# Designing a nanobody against a bacterial cytidine deaminase

An arginine stood out at this site on a bacterial cytidine deaminase, a positive charge on a helix otherwise lined largely with alanine and isoleucine. A short strand and several loops completed the surface. The binder was a 117-residue nanobody, numbered sequentially along its chain, as was the target. All structures and binding changes here were computed, and none was measured.

Target: MTADPLVAAAAIARSRAFAPYSKFQVGAALETADGAIVMGCNVESASYGLTMCAERTAIFKGVSEGLRRFVKVAVVTDTDAPTPPCGACRQLLWEFAPDAVVLLANLKGDVLKFTVRELLPAAFDAGQLGG

Starting nanobody: QVQLQESGGGLVEAGGSLRLSCLGSGLTSRSYAMGWFRQAPGKEREFVASIEANGSPTNYADSVKGRFTISRDNAKNTVYLQMSSLKPEDTAVYYCAGVTPTRQVVWGQGTQVTVSS

A model of the two together, with the target as the first chain:
């Protein structure tokens, strides 16, 4: 049974996506060790450098609210195969959730499971950025 | 403590209609985005529809677009799923879910919908 609550939260979060250019809606949810959940969705800008993926919006929202240790991440797309995070989002996952389980899901109940370390094995360490 | 209770399931002939209800207790439903999910025997639980706390936006899985309508009555703390033009493949246990302001996911216990051919 893959009815993980975090996947449900990410699916609900996906409805908030602002994707007028790609029409591609993505939802994300993070879970802390205490079980608290933070939802996010993609937000597109006409300026490519300002577009934010769902994972990034969730991470920045959670961190700005004082959350620091994420142990599970869910990302939901409306696709036949679940979609992996982009490189920038993988880097942020490494920095803020290095030991987390990542659930990549679609709306049909398909779920792929990875660890953050599996997604970015040569990840840029937070120590290299000066903390 | 937030609890969700589904009702309205049952046996219906293909082409028929049912309305499912999801009653919330504890915190007011105005604080939640809510969704409906379903699980057919031997299948994974899949997304059906979602609705924001204030009633919009709504979203639907492609398989139900045009046949199902999600709505809410926040005065009654209730979210509805109006199902029409029902097909045998809609047979499933239907669950409502929400994410509370305290950052917790809450599921209902499920209500069975069976569509006979």
């Amino acid at each position: 049974m893959t009815a993980d609550p975090l996947v449900a939260a990410a699916a609900i979060a996906r409805s908030r996506a602002f994707a007028p250019y790609s029409k591609f809606q993505v939802g994300a949810a993070l879970e802390t060790a205490d079980g608290a959940i933070v939802m996010g969705c993609n937000v597109e800008s006409a300026s490519y450098g300002l577009t934010m993926c769902a994972e990034r919006t969730a991470i920045f929202k959670g961190v700005s609210e004082g959350l620091r240790r994420f142990v599970k991440v869910a990302v939901v797309t409306d696709t036949d195969a679940p979609t992996p995070p982009c490189g920038a989002c993988r880097q942020l996952l490494w920095e803020f959730a290095p030991d987390a389980v990542v659930l990549l899901a679609n709306l049909k109940g398909d779920v792929l499971k990875f660890t953050v370390r599996e997604l970015l094995p040569a990840a840029f360490d937070a120590g290299q950025l000066g903390g | 403590q937030v609890q969700l209770q589904e009702s309205g399931g049952g046996l219906v002939e293909a082409g028929g209609s049912l309305r499912l209800s999801c009653l919330g207790s504890g915190l007011t439903s105005r604080s939640y985005a809510m969704g409906w999910f379903r699980q057919a025997p031997g299948k994974e639980r899949e997304f059906v529809a979602s609705i924001e706390a204030n009633g919009s936006p709504t979203n639907y899985a492609d398989s139900v677009k045009g046949r199902f309508t999600i709505s809410r009555d926040n005065a009654k703390n209730t979210v509805y799923l109006q199902m029409s033009s029902l097909k045998p493949e809609d047979t499933a246990v239907y669950y409502c879910a929400g994410v509370t302001p305290t950052r917790q996911v809450v599921w209902g216990q499920g209500t069975q919908v069976t569509v006979s051919s």

Each mutant was compared with the working design, the best sequence found up to that point.

## V105N

Basically, V105N pushed predicted binding far downward. The binder's V105, in CDR3, had rested against the target's P5 and I37, whereas the mutant could not be placed reliably. A polar amide was probably a poor partner for these nonpolar side chains.

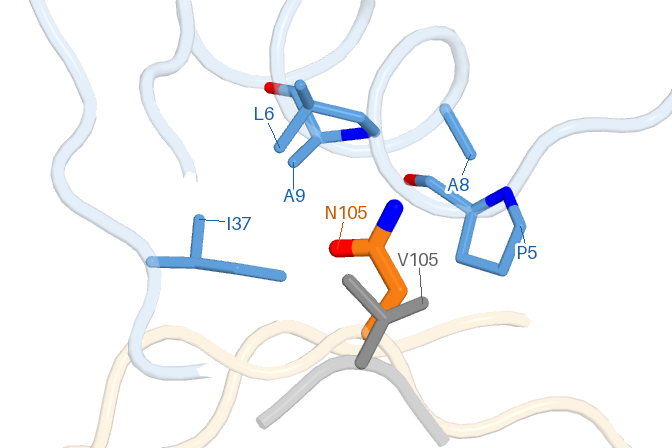
V105N laid onto the earlier pose near target P5, A8, A9 and I37, with the old side chain gray, the new one orange and target residues blue. Here and below, any dashes link polar atoms that lie close in one sampled model; the text goes by what most predictions agree on, which may be fewer bonds.

## R103T

The R103T mutant was predicted to be a much weaker binder than the working design. R103, also in CDR3, had lain along the target's A36 and I37, made a backbone hydrogen bond with I37 and formed a salt bridge with E65. Threonine, short and uncharged, could not replace that bridge, and no dependable pose emerged.

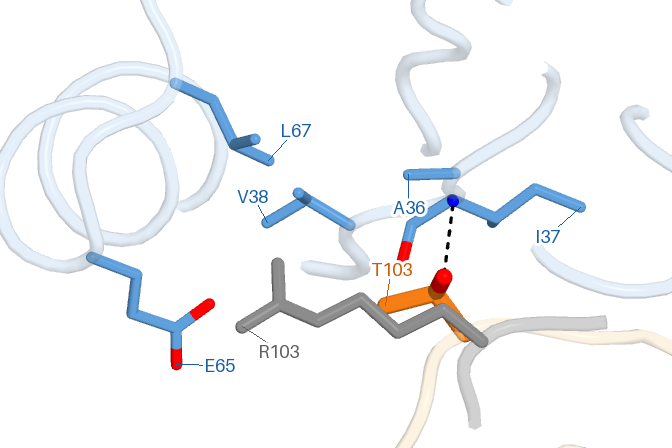
R103T near target A36, I37 and E65.

## G35P

In a word, the prediction for G35P was worse, and by a wide margin. The binder's G35, in CDR1, had only grazed the target's I12, too light a contact to explain the result. Proline may have distorted the nanobody's own backbone, but the mutant's placement was too uncertain to tell.

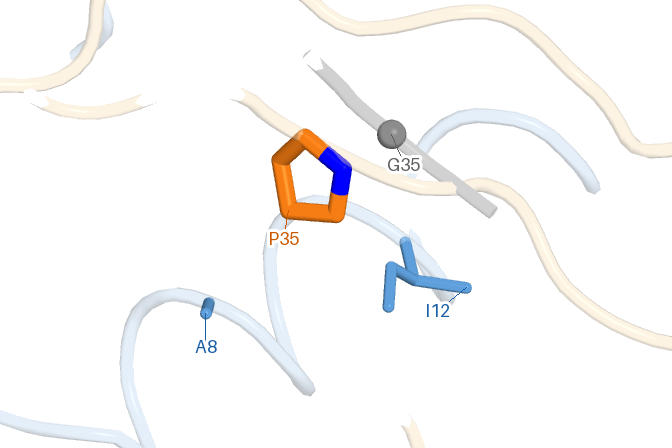
G35P near target A8 and I12.

## E52G

The computed binding call for E52G was a large loss. In CDR2, E52 had hydrogen-bonded to the target's S15 and leaned against R16, the helix arginine, forming a salt bridge with it. Glycine left no side chain for any of this, and the complex became uncertain. The mutant could not show whether charge or simple contact mattered more.

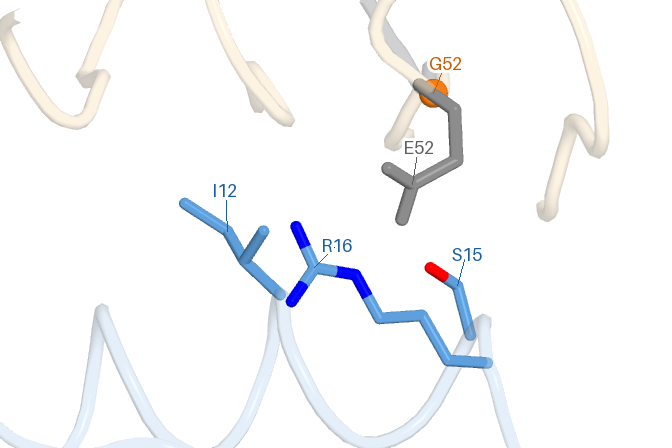
E52G laid onto the earlier pose near target S15 and R16.

## R103E

R103E versus the working design ended with the predicted advantage to the working design. The substitution put a negative charge where arginine had paired with the target's negative E65. Repulsion was a plausible cause, though there was no trustworthy pose to confirm it.

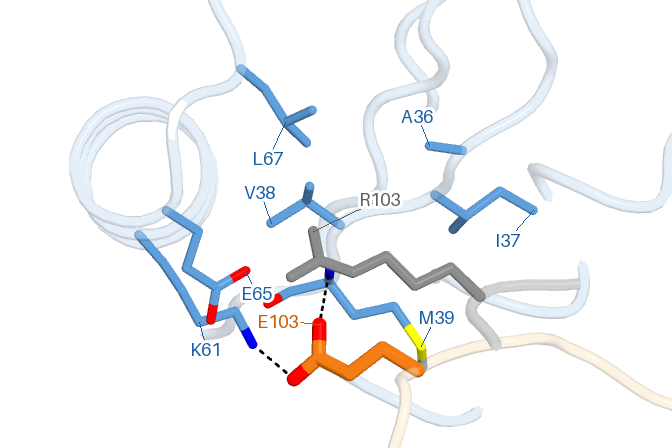
R103E near target I37, K61 and E65.

## A33D

The modeled complex suggested that A33D tightened binding. In CDR1, A33 had merely brushed the target's I12 and R16. Aspartate settled against I12 and formed a salt bridge with R16, apparently making use of a charge that alanine could not pair with. A33D was carried into the working design.

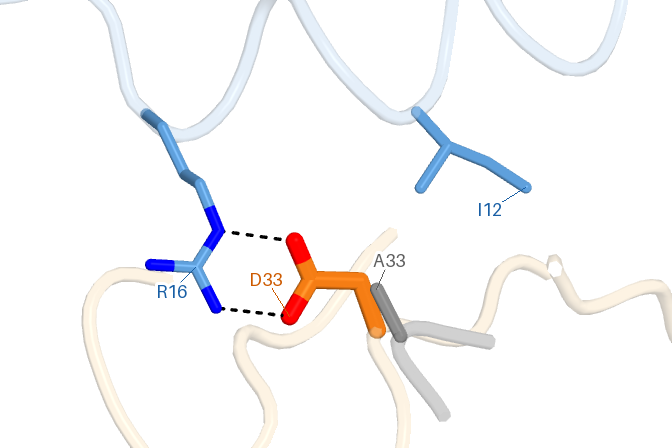
A33D near target I12 and R16.

## V99A

V99A moved predicted binding downward. V99, in CDR3, had touched the target's A9 and M39, but alanine reached only M39. The binder's R103 also lost its contact with target A36 and its backbone bond to I37, and the binder's V105 left target P5. Valine therefore seemed to help seat the whole loop.

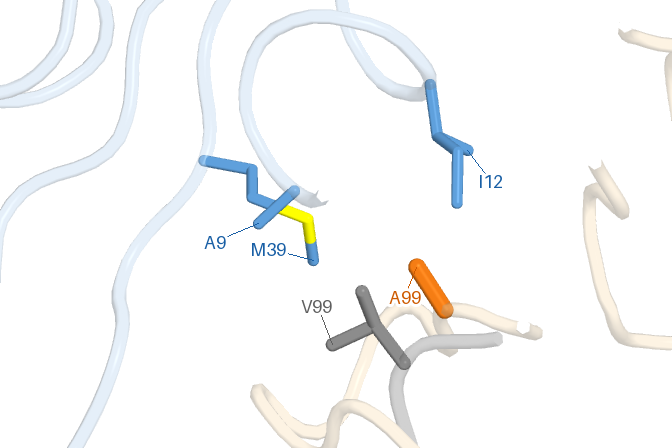
V99A near target A9, I12 and M39.

## D33N

The D33N mutant was a weaker predicted binder than the working design. Asparagine, similar to aspartate in size but neutral, lost the salt bridge and only skimmed the target's I12, R16 and M39. The binder's E52 regained a hydrogen bond to target S15, evidently too little to compensate. The comparison pointed to charge as the useful property at position 33.

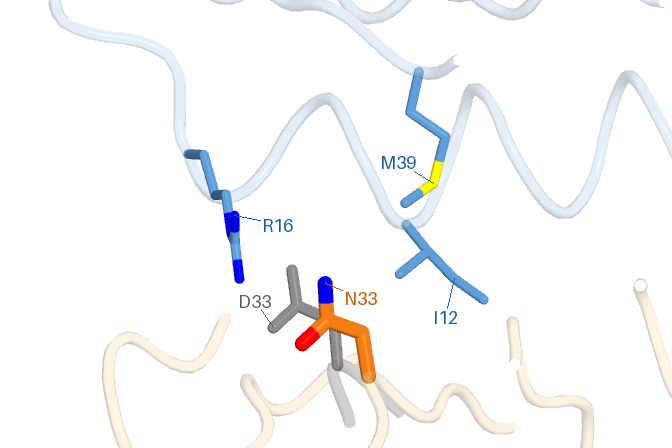
D33N near target I12, R16 and M39.

## V99M

Summed up briefly, V99M was predicted to be far worse. Methionine is nonpolar like valine but longer, and it yielded no reliable arrangement in place of valine's contacts with the target's A9 and M39. Together with V99A, this suggested a space closely fitted to valine.

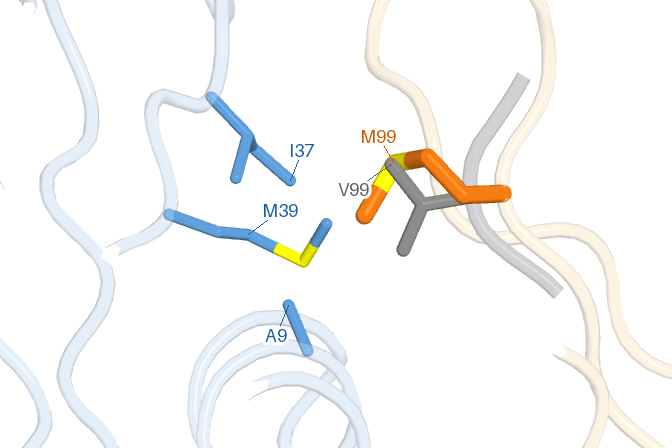
V99M near target A9, I37 and M39.

## R103Y

For R103Y, the predicted verdict on binding was a loss. Tyrosine lay against the target's I37 and M39 but gave up the A36 contact, the backbone bond and the E65 salt bridge. The binder's V99 shifted from target A9 to I12, while its V105 picked up A9. The new nonpolar contacts apparently did not repay the lost polar ones.

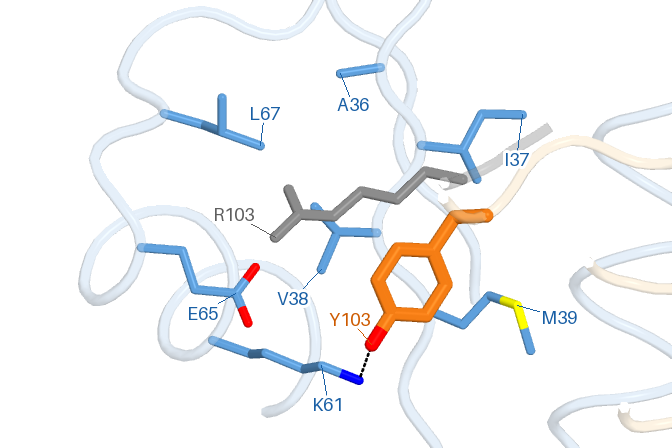
R103Y near target I37, M39 and E65.

## R103T, with D33 present

Between R103T and the working design, which now carried D33, the computed advantage went to the working design. This time there was a pose to read: threonine kept contact with the target's A36 but lost I37 and E65. The binder's V99 gained target I12 and its V105 gained A9, which again seemed a poor exchange.

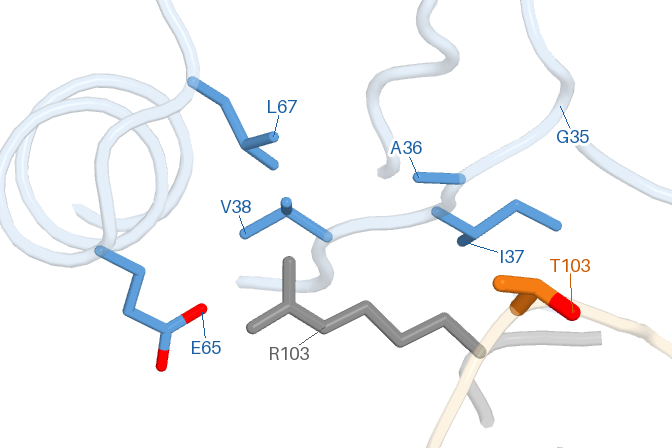
R103T near target A36, I37 and E65.

## A53R

The model suggested that A53R left binding about the same. A53, in CDR2, had been at the fringe of the target's R16, and arginine brought a like charge close to it. The contacts did not explain why this cost so little, though a flexible side chain at the edge may have room to adjust.

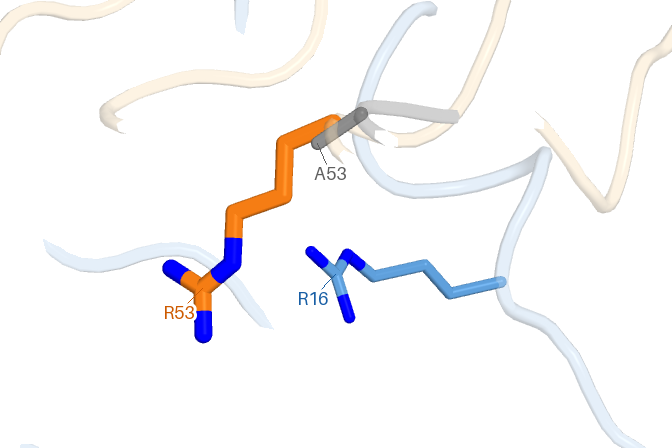
A53R near target R16.

## R103F

R103F drove predicted binding sharply downward. Phenylalanine had no charge to offer the target's E65, and the mutant found no convincing pose. Like every replacement tried at this position, it lacked arginine's combination of reach and positive charge.

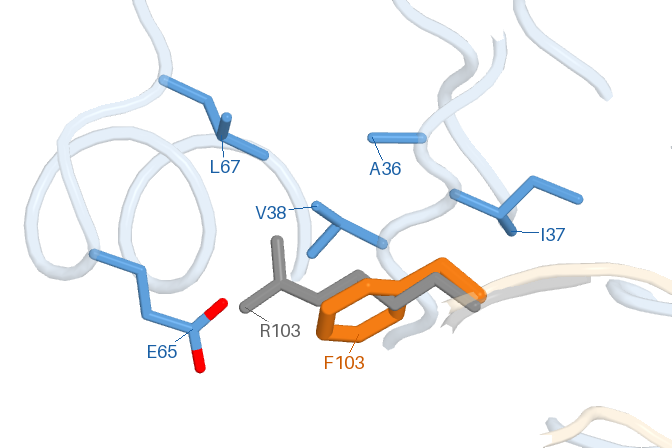
R103F near target A36, I37 and E65.

## E52T

The E52T mutant was predicted to be a much stronger binder than the working design. Threonine stayed against the target's R16 but gave up glutamate's salt bridge, so the contacts alone did not explain the gain. With the binder's D33 already pairing with R16, a second acid nearby may have been a burden. Glycine, tested before D33 was present, had removed both the only acid and the side-chain contact. E52T joined A33D in the working design.

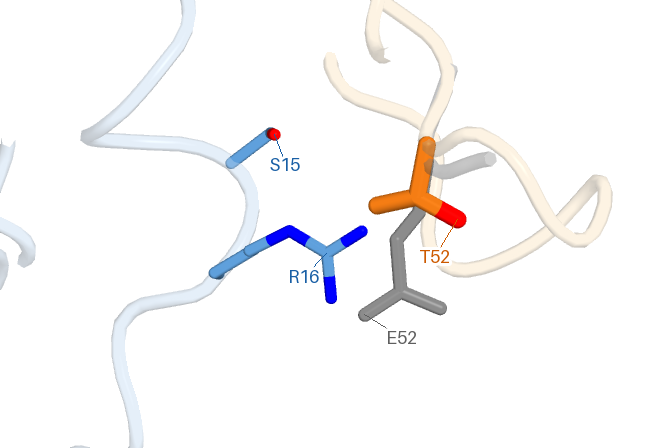
E52T near target S15 and R16.

## D33W

The short prediction for D33W was much worse. D33 now supplied the binder's only salt bridge to the target's R16. Tryptophan removed that charge and probably crowded the helix, although the mutant's position could not be established.

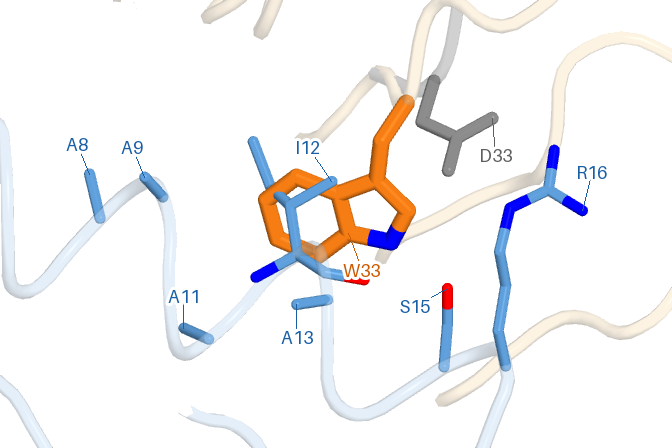
D33W laid onto the earlier pose near target I12, S15 and R16.

## V105F

The computed call for V105F was a gain in binding. In the working design, valine had touched only the target's P5, whereas phenylalanine covered P5, A8 and A9. Small alanines likely left room for a broad nonpolar ring, consistent with polar asparagine faring badly here. Elsewhere, the binder's V99 reached target I37, its R103 reached L67, and its E44 exchanged contact with G109 for a hydrogen bond to the backbone of M1. V105F was kept.

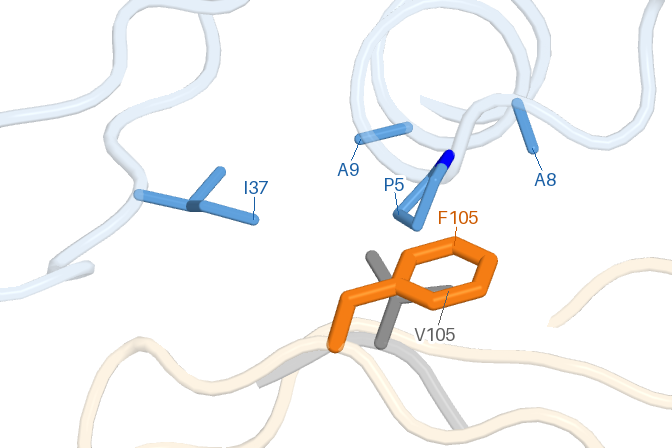
V105F near target P5, A8 and A9.

## The final design

The best design overall was A33D+E52T+V105F. It was predicted to bind far better than the starting nanobody, with a confidently modeled interface.

Final nanobody: QVQLQESGGGLVEAGGSLRLSCLGSGLTSRSYDMGWFRQAPGKEREFVASITANGSPTNYADSVKGRFTISRDNAKNTVYLQMSSLKPEDTAVYYCAGVTPTRQFVWGQGTQVTVSS

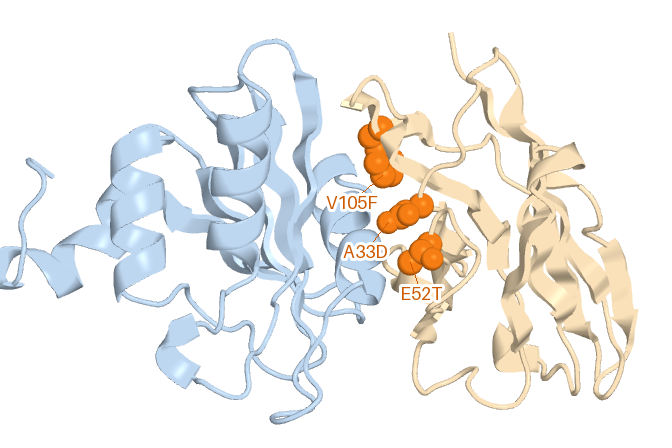
The final complex, with the target pale blue, the binder pale orange and the side chains that differ from the start as orange spheres.

## What this target wanted from a binder

Around the target's R16, the predictions favored aspartate at binder position 33 and, with that acid in place, compact, neutral threonine at 52. Position 53 tolerated arginine without benefit.

In CDR3, they favored valine at 99 against target A9, I37 and M39, arginine at 103 running along the strand to E65, and phenylalanine at 105 over P5, A8 and A9. The binder's framework residues F37, F47 and W107 added nonpolar contact with the helix, and its S50 hydrogen-bonded to target S15, but none of these was varied.

The predictions argued against asparagine or tryptophan at binder position 33, proline at 35, and glycine at 52 when no other acid met target R16. They also disfavored shrinking or lengthening the side chain at 99, giving up arginine at 103, and placing a polar amide at 105.